Interviewer: One serine stands out on this target, at the start of a helix and just after an aspartate. The protein is a carrier domain-containing protein from a Candidatus Rokubacteria bacterium.

Its sequence is: MVPKPTEIGEALERFLRSAFSIREGDSGFDRDAQLYDSGFVDSAGVVELIDFLESTFDVGLQDDDVFSDEFTTINGISAIVHQRLATRVSPDEATGTDAARVAPPDR

The starting minibinder is: SEVMRIKRRFVRRVKELRREVKDPEERAIRFIRILENTRDELERRFGGLGDRAAEELIRLIERWLEMAERELAAIRRANQ

Predicted starting complex, target first:
Amino acid sequence: MVPKPTEIGEALERFLRSAFSIREGDSGFDRDAQLYDSGFVDSAGVVELIDFLESTFDVGLQDDDVFSDEFTTINGISAIVHQRLATRVSPDEATGTDAARVAPPDR
Amino acid sequence: SEVMRIKRRFVRRVKELRREVKDPEERAIRFIRILENTRDELERRFGGLGDRAAEELIRLIERWLEMAERELAAIRRANQ
């Protein structure tokens, strides 16, 4: 059961609006807005964003995910999270030979 | 693992910082300090031991430091 990218995006948008005080009247904020360059998310806020994603979707994000060009918009982040979840369906996800890859108890 | 405990404490401190400090410049300065302290703790406890999780977290912290320092510089320019 893997949430669709649009469902991930909905949860992420709701989180961002709450955590960064983004009002409905902020017309520059949409699923393709540049989160960092537009000033919606500050550098400290990226830590909180990653924590939200990993705990909410039970996913581990890597350095290459977090600092990719795609990790700058809601749509791009949603696609990365979806890909990580879809890849996790493989047989190796259940055995957990690398504890850093899975952290469900840590949320 | 001990690395994950350090990571969780780091995340908690950053959340507290963002809640308590609203001024962008002060927030960036304090965030950099948290990052440096966390990196120093990881290096002190795991330096040279080949701990993959510690190495990955240190690498992430160094990337966050670069971003935070650029952010601070941009804030200071905007305040000129």
């Amino acid at each position: 059961m893997v949430p669709k990218p649009t469902e991930i995006g909905e949860a992420l948008e709701r989180f961002l609006r709450s955590a960064f005080s983004i009002r409905e009247g902020d017309s520059g904020f949409d699923r393709d807005a540049q989160l960092y360059d537009s000033g919606f998310v500050d550098s400290a806020g990226v830590v909180e964003l990653i924590d939200f994603l990993e705990s909410t979707f039970d996913v581990g994000l890597q350095d290459d995910d977090v600092f990719s060009d795609e990790f700058t918009t809601i749509n791009g982040i949603s696609a990365i999270v979806h890909q990580r979840l879809a890849t996790r369906v493989s047989p190796d996800e259940a055995t957990g030979t690398d504890a850093a890859r899975v952290a469900p108890p840590d949320r | 693992s001990e690395v994950m405990r350090i990571k969780r404490r780091f995340v908690r401190r950053v959340k507290e910082l963002r809640r308590e400090v609203k001024d962008p410049e002060e927030r960036a300065i304090r965030f950099i300090r948290i990052l440096e302290n966390t990196r120093d703790e990881l290096e002190r406890r795991f330096g040279g031991l080949g701990d993959r999780a510690a190495e990955e977290l240190i690498r992430l912290i160094e990337r966050w430091l670069e971003m935070a320092e650029r952010e601070l510089a941009a804030i200071r320019r905007a305040n000129q």

What surrounds that serine?

Designer: The target's Ser43 adjoins a hydrophobic patch including Val47 and Phe67, bordered by acidic residues. Every structure and binding outcome here is a computer prediction, not a measurement. We compare each trial with the reference, the best design so far.

Interviewer: Would mutating the binder's valine 11 to threonine hurt its grip?

Designer: No, predicted binding holds steady. On the binder's first helix, valine rests against the target's Asp51. The similarly shaped threonine does too, and also reaches Val47. The reference stays.

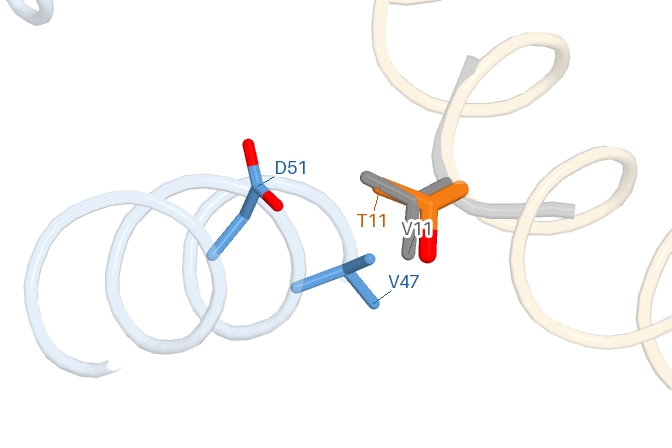
Valine 11 to threonine near the target's Val47 and Asp51, with the old side chain gray, the new orange and target residues blue. The close-ups each come from a single predicted structure, whose polar contacts are dashed; the discussion ignores those that don't recur across predictions.

Interviewer: Does combining valine 11 to lysine, valine 14 to tryptophan and glutamate 56 to histidine reduce binding?

Designer: Yes, sharply, in the prediction. The binder's Val14 normally sits against the target's Ala44 and Val47, where tryptophan may be too bulky. But the variant has no reliable placement, so contacts cannot identify the cause.

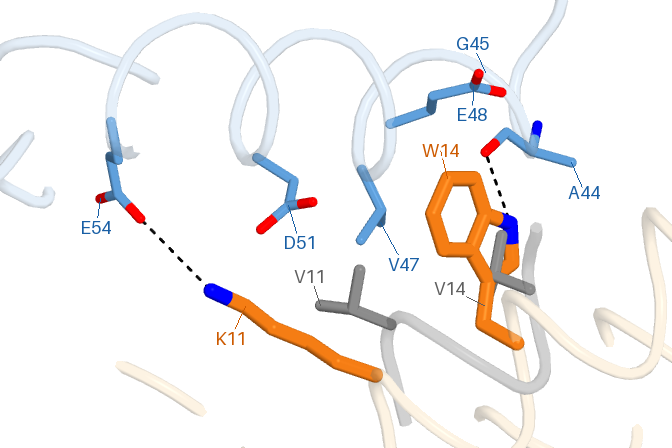
Valine 14 to tryptophan and valine 11 to lysine, with the target's Ala44, Val47 and Asp51.

Interviewer: Hypothetically, would arginine 18 to lysine make binding worse or better?

Designer: Worse, as modelled. This first-helix arginine forms salt bridges with the target's Asp42 and Glu48. Lysine keeps Glu48 and gains a hydrogen bond to Ala19's backbone, but loses Asp42 and Ala44. Arginine's broader charged tip probably spans this site better.

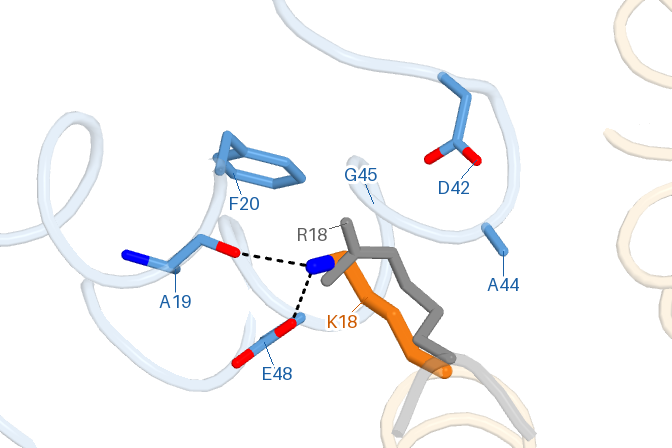
Arginine 18 to lysine, with the target's Ala19, Asp42, Ala44 and Glu48.

Interviewer: Your verdict on glutamate 71 to arginine: tighter, looser or the same?

Designer: Much looser, by prediction. On the binder's third helix, Glu71 hydrogen-bonds to the backbone and side chain of the target's Ser43, despite Asp42's like charge nearby. Arginine holds no lasting contact, and the binder moves. A helix's first turn exposes backbone NH groups, which probably suit an acceptor like glutamate.

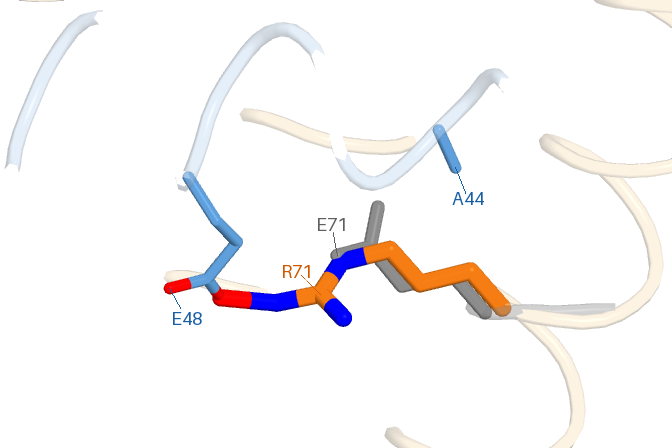
Glutamate 71 to arginine, with the old binder overlaid on the new pose, beside the target's Ala44 and Glu48.

Interviewer: True or false: methionine 4 to leucine, phenylalanine 10 to aspartate and glutamate 71 to aspartate would boost affinity.

Designer: False; predicted affinity plunges. The binder's Asp71 keeps the hydrogen bonds to the target's Ser43 but packs less, while Asp10 loses phenylalanine's contact with Val47. Position 4 stays off the interface. Either aspartate could be responsible.

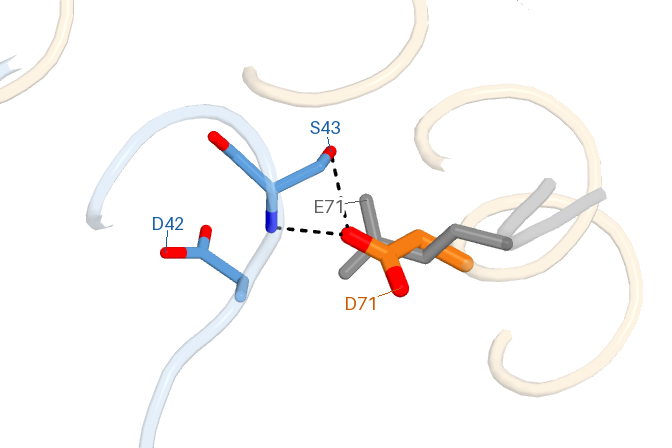
Glutamate 71 to aspartate, with the target's Asp42 and Ser43.

Interviewer: Would phenylalanine 10 to tryptophan, arginine 18 to isoleucine and arginine 59 to methionine hurt?

Designer: Yes, expected binding weakens greatly. The binder repositions, its Trp10 only grazes the target's Val47, and its Met59 loses a faint contact with Asp63. Isoleucine at 18 touches Ala44 and Glu48 but cannot form salt bridges, a plausible contributor.

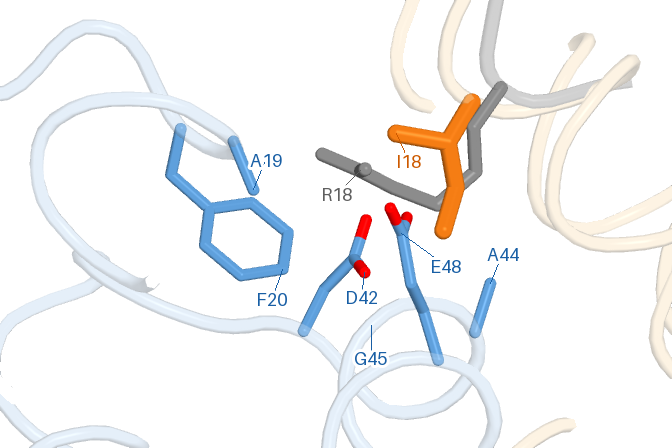
Arginine 18 to isoleucine, with the target's Asp42, Ala44 and Glu48.

Interviewer: Do arginine 27 to glutamine, methionine 67 to leucine and glutamate 71 to glutamine reduce binding?

Designer: Yes, the model shows a steep drop. The binder's second helix loses its salt bridge to the target's Asp42, its Leu67 gives up most of methionine's packing, and it settles differently. Its Gln71 still hydrogen-bonds to Ser43, so those bonds alone seem insufficient.

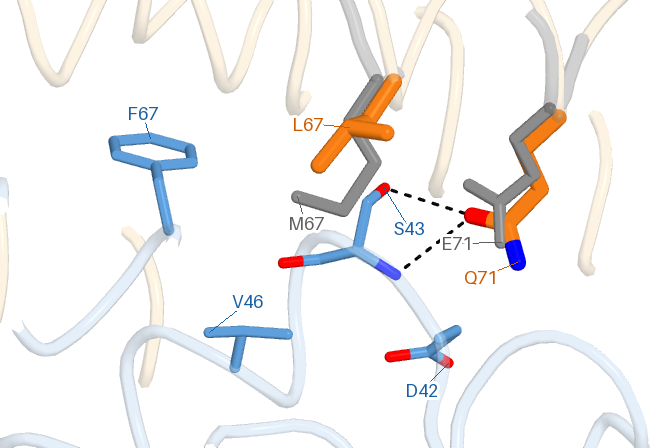
Glutamate 71 to glutamine and methionine 67 to leucine, with the target's Asp42, Ser43 and Phe67.

Interviewer: Would lysine 7 to methionine, lysine 15 to glutamate and arginine 18 to leucine make things worse or better?

Designer: Far worse, computationally. These first-helix positions lose their salt bridges to the target's Glu54, Asp51, Asp42 and Glu48, and the binder's Glu15 puts negative charge beside Asp51. This acidic edge appears to want positive partners.

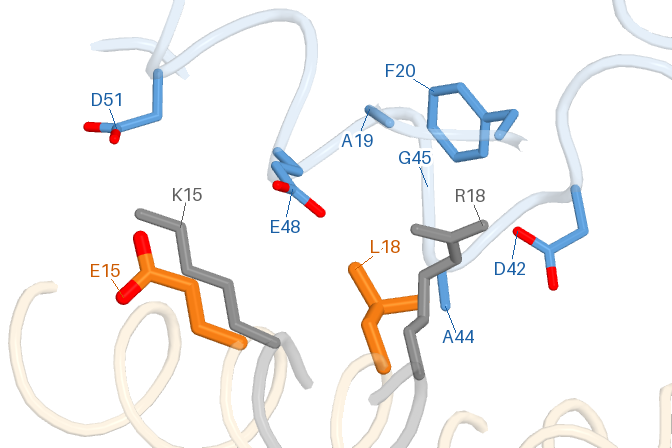
Arginine 18 to leucine and lysine 15 to glutamate, with the target's Asp42, Glu48 and Asp51.

Interviewer: And the verdict on valine 11 to leucine?

Designer: Looser, the prediction says. Leucine meets the target's Asp51 as valine does, so the contacts don't explain it. Since threonine is tolerated, a compact side chain may fit best.

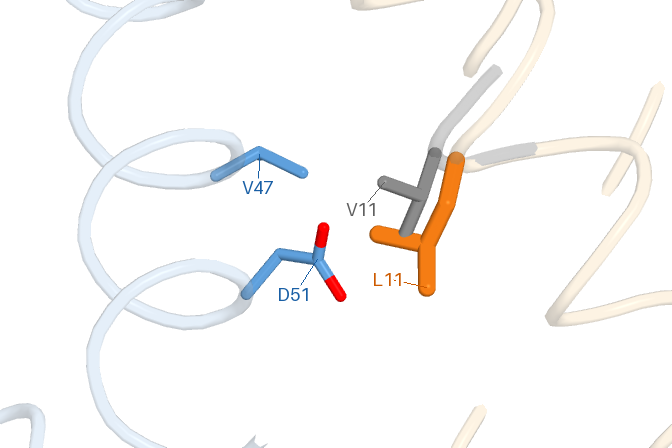
Valine 11 to leucine, with the target's Val47 and Asp51.

Interviewer: True or false: arginine 59 to phenylalanine, leucine 60 to methionine and alanine 68 to methionine would raise affinity.

Designer: False; computed affinity falls a long way. On the third helix, Phe59 finds no stable partner, Met60 keeps leucine's contacts with the target's Asp63 and Phe67, and Met68 only brushes Ser43. The binder's Met67 slips off Ser43, but that hardly explains so large a loss.

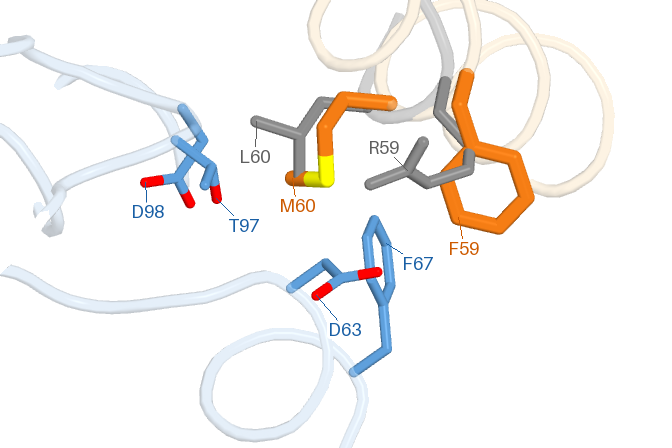
Leucine 60 to methionine and arginine 59 to phenylalanine, with the target's Asp63 and Phe67.

Interviewer: Would valine 11 to threonine, glutamate 56 to asparagine and tryptophan 64 to leucine hurt the grip?

Designer: No, they are predicted to improve it, and all three enter the reference. The binder's Leu64 trades tryptophan's contacts with the target's Val47 and Ile50 for Val46, keeping Phe67. Its Leu60 now reaches Ile50 and its Arg59 pairs with Asp63, though its Arg18 releases Asp42. Leucine may let the helix seat better, while Asn56 removes a negative charge near the target's Asp63. Threonine is neutral alone, and the other two cannot be separated.

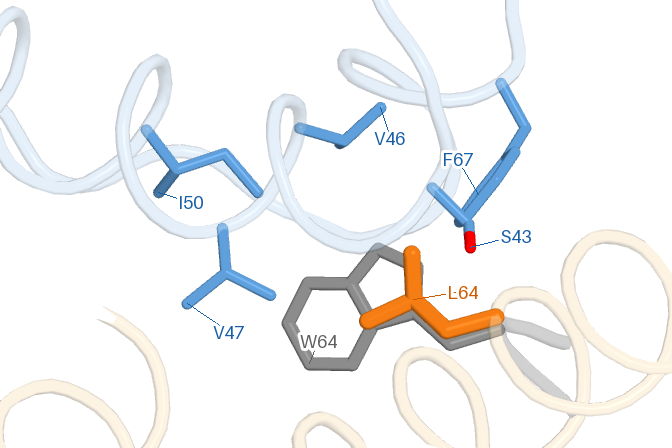
Tryptophan 64 to leucine, with the target's Val46, Val47, Ile50 and Phe67.

Interviewer: Do lysine 7 to valine, arginine 59 to asparagine and arginine 63 to valine reduce binding?

Designer: Yes, predicted binding drops. The binder's positions 7 and 59 lose salt bridges to the target's Glu54 and Asp63. Its Val63 still meets the target's Phe67, but the binder shifts and its Leu64 leaves that ring.

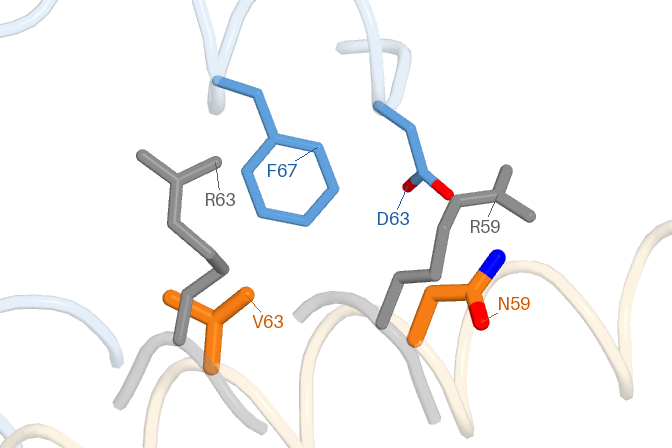
Arginine 63 to valine and arginine 59 to asparagine, with the target's Asp63 and Phe67.

Interviewer: Hypothetically, are arginine 27 to isoleucine, arginine 63 to serine and methionine 67 to threonine worse or better?

Designer: Neither, as modelled, so the reference stands. The binder's Arg27 only skims the target's Asp42 in this reference, leaving little to lose. Its Thr67 keeps Ser43 but drops Val46. Its Ser63 hydrogen-bonds to the target's Asp63, perhaps offsetting the loss of Arg59's salt bridge there.

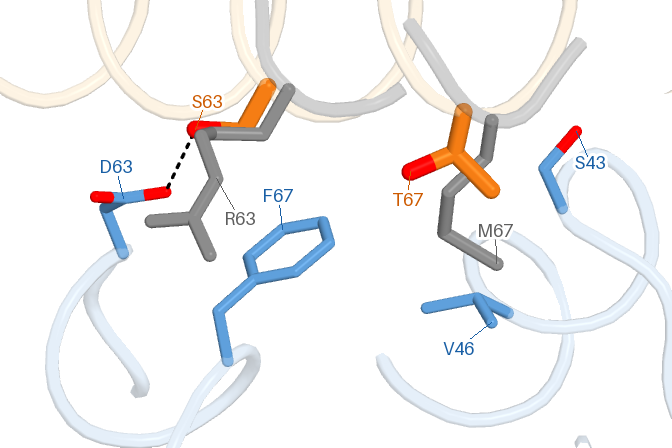
Methionine 67 to threonine and arginine 63 to serine, with the target's Ser43, Val46 and Asp63.

Interviewer: Your verdict on valine 14 to alanine, arginine 52 to lysine and glutamate 71 to isoleucine?

Designer: Much looser, in the prediction. The binder's Ile71 touches the target's Ser43 but cannot hydrogen-bond through its side chain, and the smaller Ala14 loses Ala44. Both may matter, whereas position 52 makes no steady contact either way.

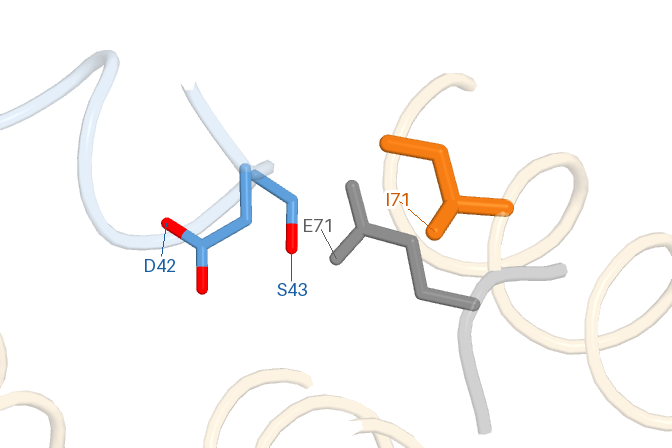
Glutamate 71 to isoleucine, with the target's Asp42 and Ser43.

Interviewer: True or false: lysine 15 to asparagine, alanine 68 to serine and glutamate 71 to tyrosine would boost affinity.

Designer: False; expected affinity falls sharply. The binder's Asn15 loses the salt bridge to the target's Asp51, and its Tyr71 leans on Asp42 without bonding to Ser43. Its Ser68 does hydrogen-bond to Ser43, apparently too little to compensate.

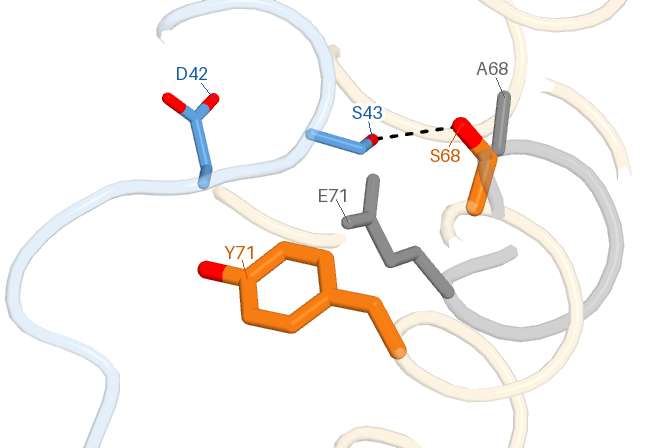
Glutamate 71 to tyrosine and alanine 68 to serine, with the target's Asp42 and Ser43.

Interviewer: Would serine 1 to valine, arginine 18 to asparagine and alanine 53 to glutamate hurt?

Designer: Yes, modelled binding weakens. The binder's positions 1 and 53 lie off the interface, making 18 the likeliest cause. Asparagine hydrogen-bonds to the target's Glu48 but lacks arginine's charge and its reach to Ala19, Phe20, Ala44 and Gly45.

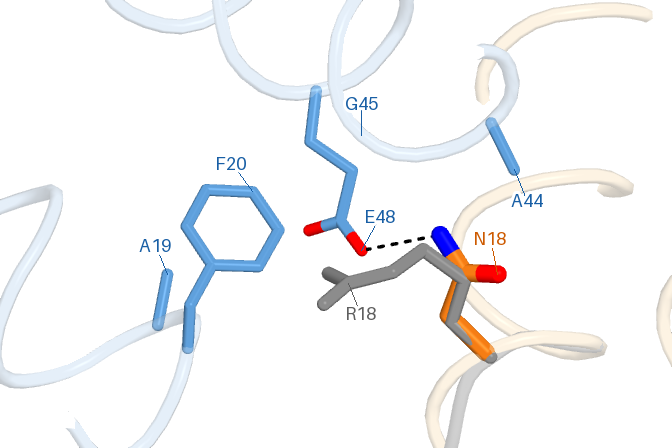
Arginine 18 to asparagine, with the target's Ala19, Phe20, Ala44, Gly45 and Glu48.

Interviewer: Do serine 1 to leucine, arginine 52 to glutamine and arginine 63 to phenylalanine reduce binding?

Designer: Yes, by prediction. Of these, only the binder's position 63 touches the target. Phenylalanine meets the target's Phe67, as arginine does, but the binder's Leu60 and Leu64 lose that ring. The new aromatic may crowd them out.

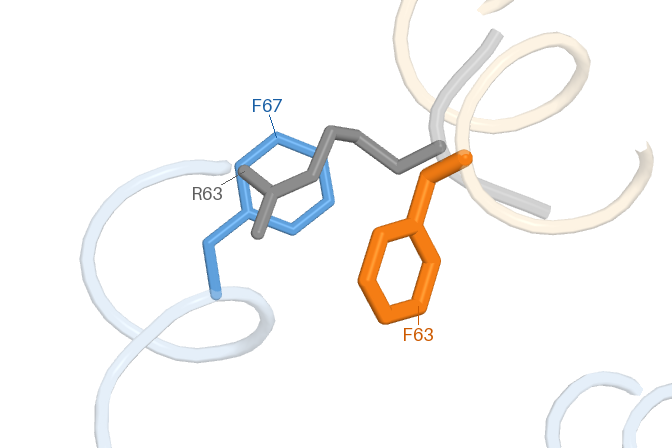
Arginine 63 to phenylalanine, with the target's Phe67.

Interviewer: Would methionine 67 to phenylalanine make the binder worse or better?

Designer: Better, as computed, and it joins the reference. Methionine touches the target's Ser43 and Val46. Phenylalanine keeps both and adds the target's Tyr36 and Phe67, probably filling an aromatic corner more completely. The binder's Arg18 also regains its salt bridge to Asp42.

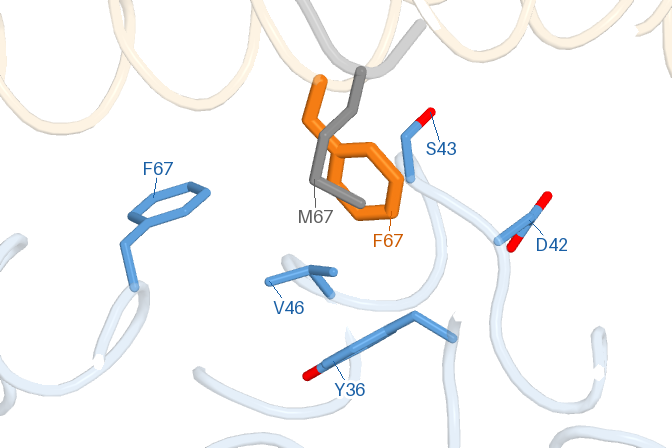
Methionine 67 to phenylalanine, with the target's Tyr36, Ser43, Val46 and Phe67.

Interviewer: Which design is best overall?

Designer: This last one, predicted to bind far better than the start, with a confidently modelled interface. It carries valine 11 to threonine, glutamate 56 to asparagine, tryptophan 64 to leucine and methionine 67 to phenylalanine.

Its sequence is: SEVMRIKRRFTRRVKELRREVKDPEERAIRFIRILENTRDELERRFGGLGDRAAENLIRLIERLLEFAERELAAIRRANQ

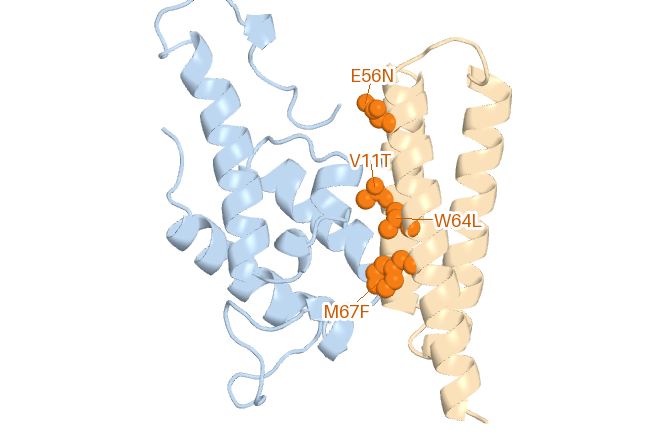
The final complex, with the target pale blue, the binder pale orange and side chains that differ from the start as orange spheres.

Interviewer: So what does this target want from a binder?

Designer: The predictions favor a hydrophobic center with a positive rim. The binder's Phe10, Val14 and Phe31 cover the target's Val47, its Leu60 and Leu64 meet Ile50 and Val46, and an aromatic at its position 67 reaches the target's Tyr36 and Phe67. The binder's Lys7, Lys15, Arg18 and Arg59 face the target's acids, while its Glu71 hydrogen-bonds to Ser43. Its positions 27 and 63 seem more forgiving.

The predictions argue against replacing Arg18 or Glu71, or enlarging position 11. Less certainly, because those mutations come in groups, they disfavor acids at binder positions 10 and 15 and bulky rings at 14 and 63.